An isoleucine on a helix lies at the heart of this site, offering a hydrophobic foothold between a short strand and a charged loop. It belongs to a HicB-like antitoxin domain-containing protein from Planctomycetota, here the target of an antibody Fv. All structures and binding effects described are computed, not measured in a laboratory.

Target: MQTFTVTIAKGEKFYIAQCKEHSNCFTQGKTIEEAIHNIKEVIELILEIKKPKIKVVLKEALVNAL

Starting Fv: VH: EVQLVQSGAEVKKPGESLKISCKGSGYTDPNALDGWVRQMPGKGLEWMGIIYIVTSMTRYSPSFQGQVTISADKSITTAYLQWSSLKASDTAMYYCARKPFFRTTLKFPLWGQGTLVTVSS VL: DIVMTQTPLSSPVTLGQPASISCRSSQSLLDDDGNNYLSWLQQRPGQPPRLLIYEASNRASGVPDRFSGSGAGTDFTLKISRVEAEDVGVYYCMQLYQGPWTFGGGTKVEIK

Folding the sequences together gives this model.
């Protein structure tokens, strides 16, 4: 069973959740918890994978990464 | 409150292209899942596909894969349904349905008023 | 694909009397957490669909309490306790358990 790697970074107003395995699979949330819940829903409903297992990796804000 | 407003009725000829829209009005959550539903004259309902508006990630029902294009413009919280070449069998009512995208039960509480598409010679 | 079978096809009802609509799925719609991924929609004549019931038994916002949903797994029922003139229309069940998502064939409720 594959575990999806989800990186969380702080954007300007929202936390951004990005699925590493699928570059177009991302979302945002007002909190880290909301962003995690939203990315699970994207994976489940759009990629058609029920109850996906995810590994959460927190990253520095993308605005300040460079 | 929040409403879905679809573009107006269309009368087209076979072979013509068409793009219809479904815009959220009021305070619409940009984290939204939009779905398109076809209702052929005198028939029931059928899902065509869904799109996550924020990223434009899209999933089509198999019978509609390659037949239509679903797209979105997140800046105006609008989803689109598009045909490159209409057929007479595309004559139907088209509804959009929308679900807010957060810790919520899977349900579609919002429905647009429908767009009637008529394709005839 | 999950096949959704509705009965009856047509339900003529005397005003003020109950109506009962059945929906059966070809597979269980119950997940490991005890949620049933079944919704009921109402489509009044000339109008778009409207969400009535989600997760088998929960009324959507603004839906009168004369509408109730019940059932689990593969067998689901929508009841209208006292049919009113505004309840005329076609009712659809819809499964959201597995893609492609599918509807029942619809049940027409009409006043006789």

Numbering runs sequentially along each chain. Binder residues are marked VH or VL, and unmarked residues are the target's. Each design is built on, and compared with, the best so far, called the reference.

Predicted binding deteriorates after the paired replacements VH Y52W and VL Y97I. In the reference, VH Tyr52 of CDR-H2 hydrogen-bonds to Thr27 and rests against Val42 and Ile46, while VL Tyr97 of CDR-L3 holds Lys50 through packing and a backbone hydrogen bond. The variant cannot be placed reliably, and neither replacement can be blamed alone.

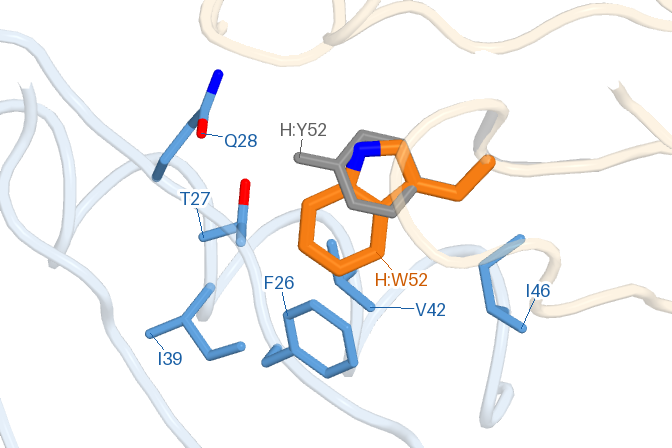
VH Y52W laid onto the reference pose near Thr27, Val42 and Ile46, with the old side chain gray, the new one orange and target residues blue. Only one of the repeated predictions is pictured each time, with dashes for its possible hydrogen bonds; the text follows the consensus of the predictions, so the two can differ.

The model suggests that VH T104S leaves affinity where it was. This CDR-H3 threonine has no lasting contact, and serine only grazes Glu41, so the lost methyl group seems to matter little. Threonine stays.

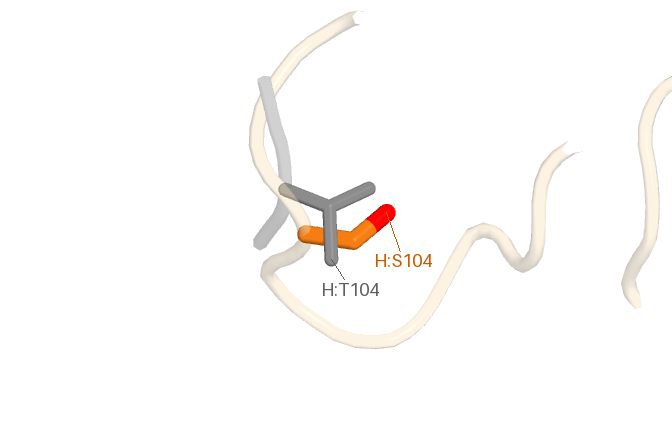
VH T104S, with no target residue close enough to draw.

Next to the reference, the VH V54L variant is predicted to bind better. Valine at this CDR-H2 position makes no steady contact, whereas leucine lies against Phe26, Thr27 and Gln28, probably because its extra carbon reaches the strand. VH Thr104 also settles against His37. This design becomes the reference.

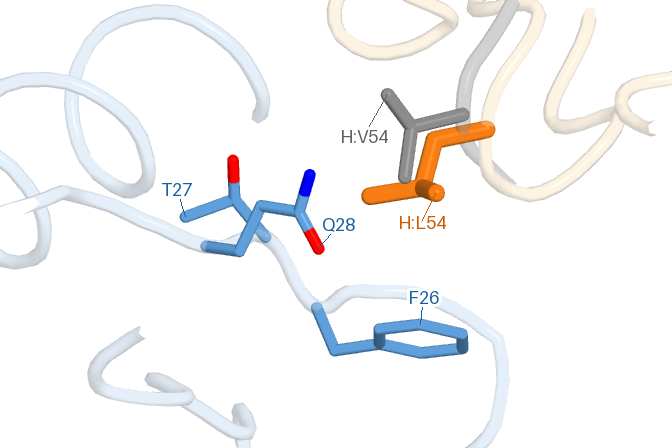
VH V54L beside Phe26, Thr27 and Gln28.

VH R59W sharply weakens computed affinity. The CDR-H2 arginine forms a salt bridge with Glu48, hydrogen-bonds to the Leu45 backbone and touches Ile46. Tryptophan yields no trustworthy pose, and a bulky neutral ring is presumably a poor substitute for that polar network.

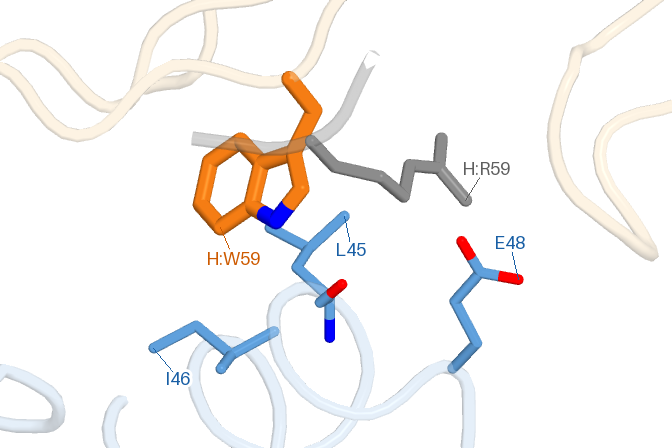
VH R59W with Leu45, Ile46 and Glu48.

Together, VH F101G and VH F102G improve modelled affinity. In CDR-H3, VH Phe101 lies against Asn38, Glu41 and Val42, while VH Phe102 has no steady partner. Afterwards VH Gly101 loses those contacts, VH Gly102 skims the helix, and VH Arg103 takes over from VH Thr104 against His37. The contacts do not explain the gain, though a smaller, more flexible loop tip may fit more easily. Both glycines are carried forward.

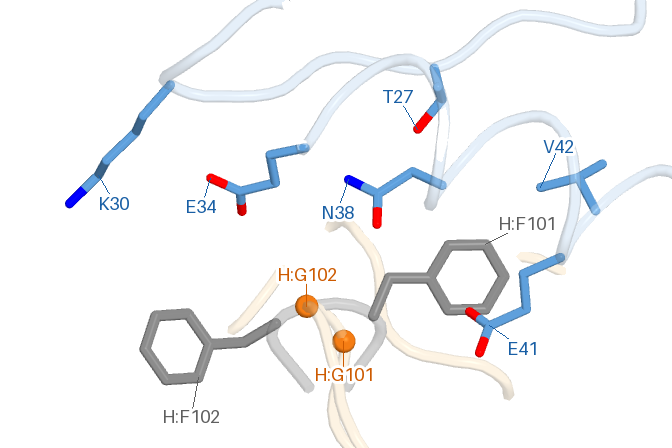
VH F101G and VH F102G near Glu34, Asn38, Glu41 and Val42.

Predicted binding deteriorates greatly after VH T55I. The CDR-H2 threonine sits against Phe26, and with isoleucine the complex has no dependable pose. Exchanging a hydroxyl for an ethyl group may crowd a spot suited to something small and polar.

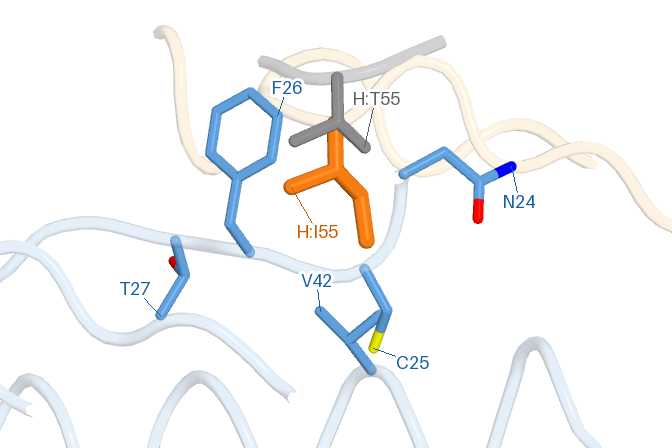
VH T55I laid onto the reference pose near Asn24, Cys25, Phe26 and Thr27.

The model suggests that VH Y52D leaves affinity far lower than before. Tyrosine spans strand and helix, linking Thr27 with Val42 and Ile46. The new arrangement is uncertain, but aspartate is probably too short to do this and would bring a charge to a hydrophobic surface.

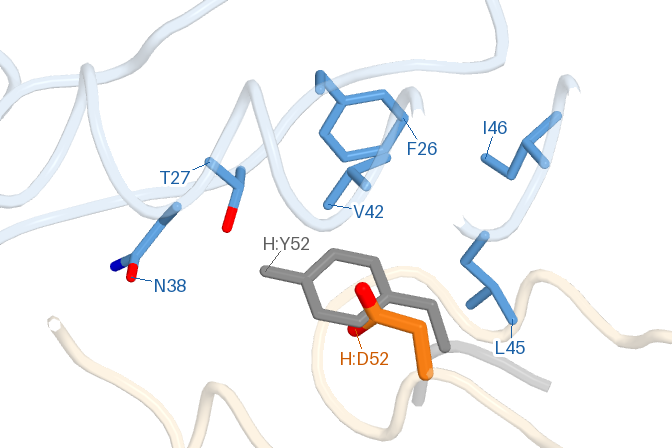
VH Y52D with Thr27, Val42 and Ile46.

With VH M57V, predicted target engagement falls far below the reference. The CDR-H2 methionine stretches across Asn24, Cys25, Val42, Ile46 and Leu47, of which valine keeps only Asn24 and Ile46. Elsewhere, VH Leu33 loses Ile46 and VH Asp29 comes near the like-charged Glu34. A long, flexible side chain appears to fill this space better than a short, branched one.

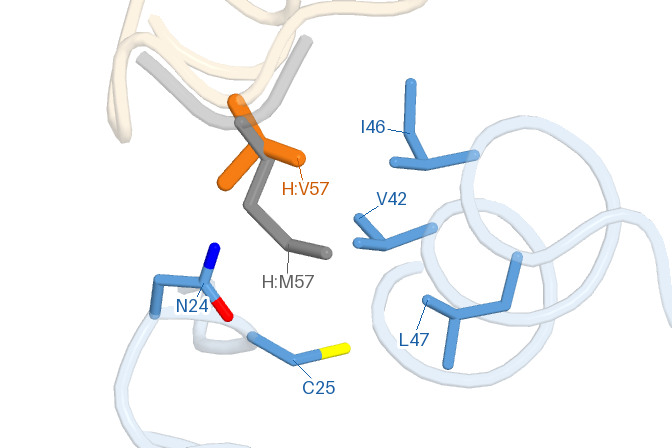
VH M57V among Asn24, Cys25, Val42, Ile46 and Leu47.

The VL Y97W variant is expected to bind about as well as the reference. Tryptophan preserves both the packing and the backbone hydrogen bond with Lys50, and VH Arg103 picks up a contact with Glu33. Either aromatic ring seems able to support the lysine, and tyrosine is retained.

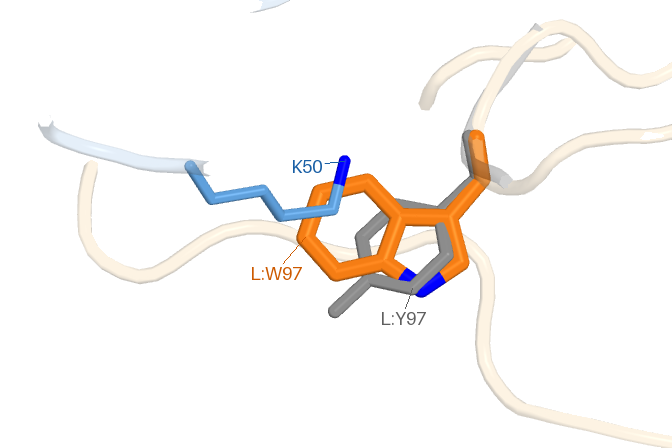
VL Y97W beside Lys50.

VH L33F improves predicted affinity. Leucine at this CDR-H1 position reaches only Ile46, while phenylalanine covers Glu41, Val42, Leu45 and Ile46. VH Lys99 gains contact with Leu45, the VH Gly102 backbone hydrogen-bonds to Glu41, and VH Thr104 replaces VH Arg103 at His37, although VH Met57 loses Val42. The broad ring likely covers the helix's hydrophobic face more fully. This design is the new reference.

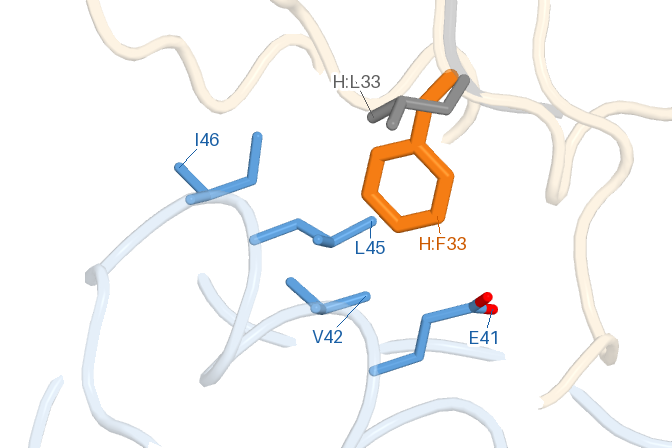
VH L33F with Glu41, Val42, Leu45 and Ile46.

Computed binding remains comparable when VH T104S is made in this background. Threonine now rests on His37, which serine only brushes. That contact appears to contribute little, and the reference is unchanged.

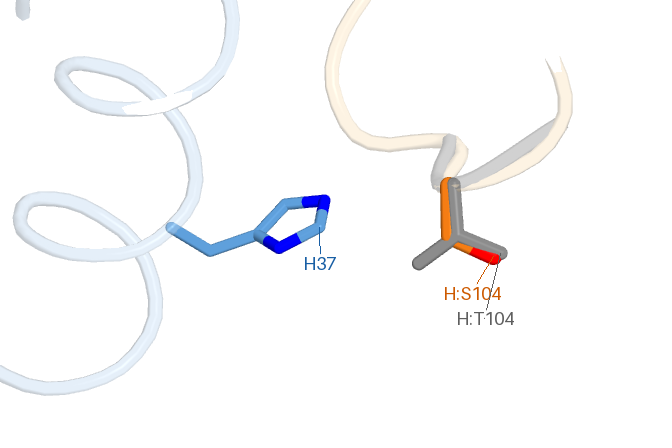
VH T104S beside His37.

The model suggests that VH I51K with VL G99A leaves affinity much lower. VH Ile51 in CDR-H2 just reaches Ile46, and lysine finds no steady partner. In CDR-L3, VL Ala99 touches Glu48 but lacks glycine's backbone hydrogen bond to it. The lost bond could be responsible, as could a charge disturbing the packing of CDR-H2, but the effects cannot be separated.

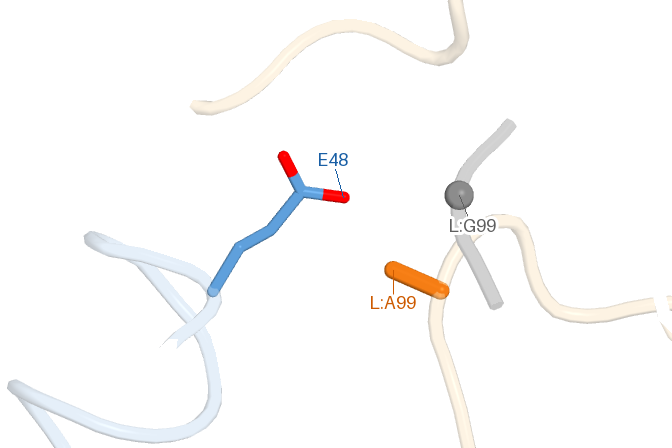
VL G99A beside Glu48.

Combining VH M57N and VL G99H greatly reduces predicted engagement. Asparagine hydrogen-bonds to Asn24 but gives up methionine's contacts with Cys25 and Leu47. Histidine keeps the backbone bond to Glu48 and adds a hydrogen bond to the Leu45 backbone, while VH Arg59 loses its own bond there. VH Arg59 and VH Ile50 both leave Ile46. The new polar contacts apparently fail to repay the lost packing, though each replacement's share is unknown.

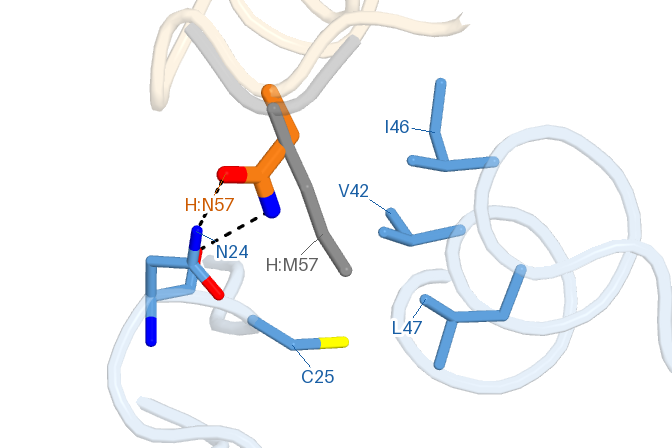
VH M57N among Asn24, Cys25, Ile46 and Leu47.

Next to the reference, the VH R103L variant is predicted to bind about equally well. The CDR-H3 arginine only skirts His37 and Glu41, and leucine only skirts His37, while VH Thr104 slips off that residue. The positive charge seems dispensable, but the replacement is not kept.

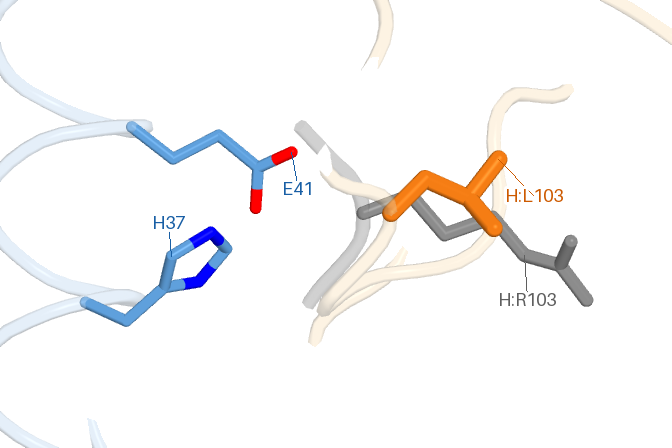
VH R103L near His37 and Glu41.

VH R103G leaves modelled affinity essentially as it is. Glycine trades arginine's glancing contacts for a backbone hydrogen bond to His37, and VH Thr104 again loses its contact there. The side chain at this position appears to do little for binding. The reference stands.

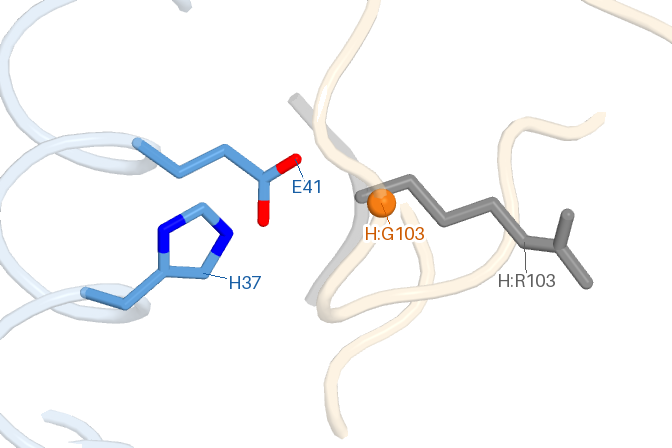
VH R103G near His37 and Glu41.

Predicted binding deteriorates after VH T55G. Where threonine leans on Phe26, glycine hardly reaches it or Asn24. VH Tyr52 gains a hydrogen bond to the Phe26 backbone but stops packing against Thr27, and VH Leu54 loses Gln28. Threonine may help seat its neighbors along the strand.

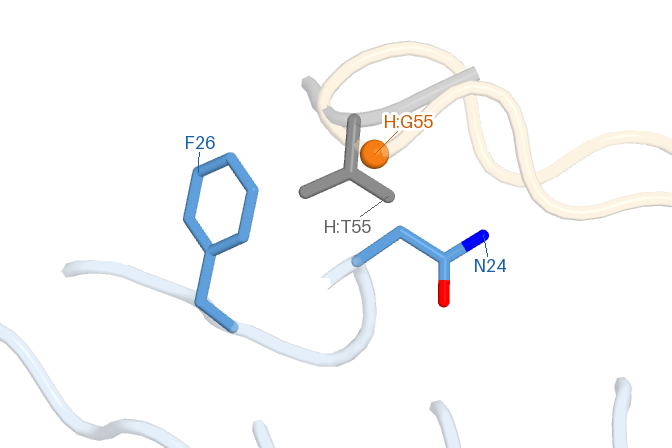
VH T55G with Asn24 and Phe26.

The model suggests that VH L54S leaves affinity far lower than before. Leucine lies against Thr27 and Gln28 in the reference, whereas serine holds on to nothing. As with valine, a shorter side chain seems unable to reach the strand.

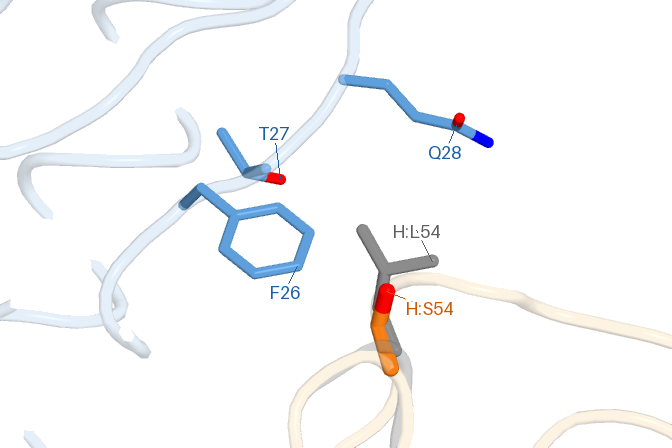
VH L54S beside Phe26, Thr27 and Gln28.

With VH T55K, computed engagement drops steeply. Lysine keeps the Phe26 contact and adds Thr27, and VH Ile50 and VH Met57 gain Leu45 and Phe26 respectively. However, VH Asn31 in CDR-H1 loses its hydrogen bonds to Thr27 and the Gln28 backbone, and VH Leu54 leaves Thr27. The long side chain probably displaces more useful interactions than it creates.

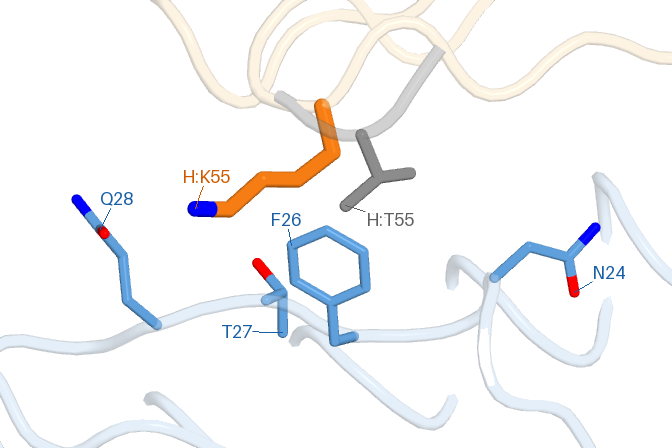
VH T55K with Asn24, Phe26, Thr27 and Gln28.

The best design overall carries VH L33F, VH V54L, VH F101G and VH F102G. It is predicted to bind far better than the starting Fv, and its interface is modelled with confidence.

Final Fv: VH: EVQLVQSGAEVKKPGESLKISCKGSGYTDPNAFDGWVRQMPGKGLEWMGIIYILTSMTRYSPSFQGQVTISADKSITTAYLQWSSLKASDTAMYYCARKPGGRTTLKFPLWGQGTLVTVSS VL: DIVMTQTPLSSPVTLGQPASISCRSSQSLLDDDGNNYLSWLQQRPGQPPRLLIYEASNRASGVPDRFSGSGAGTDFTLKISRVEAEDVGVYYCMQLYQGPWTFGGGTKVEIK

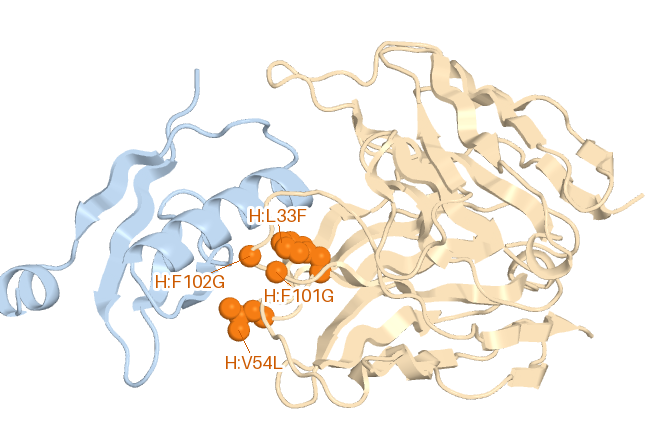
The whole final complex, with the target pale blue, the binder pale orange and side chains that differ from the start as orange spheres.

The predictions favor broad hydrophobic cover over Val42, Leu45 and Ile46, supplied by phenylalanine at VH 33, tyrosine at VH 52 and a long, flexible methionine at VH 57. Along the strand from Phe26 to Gln28, they favor leucine's reach at VH 54 and a compact threonine at VH 55, with the hydrogen bonds of VH Asn31 intact. Around that core, VH Arg59 pairs with Glu48. VH Lys99 pairs with Glu41 and VL Asp33 with Lys51, though neither is tested by replacement.

The predictions also prefer a pair of glycines to a pair of phenylalanines at VH 101 and 102, tolerate the changes tried at VH 103 and 104, and accept tyrosine or tryptophan at VL 97. They argue against shortening the side chains at VH 52, 54 or 57, enlarging or removing the one at VH 55, and trading VH Arg59 for a bulky neutral ring.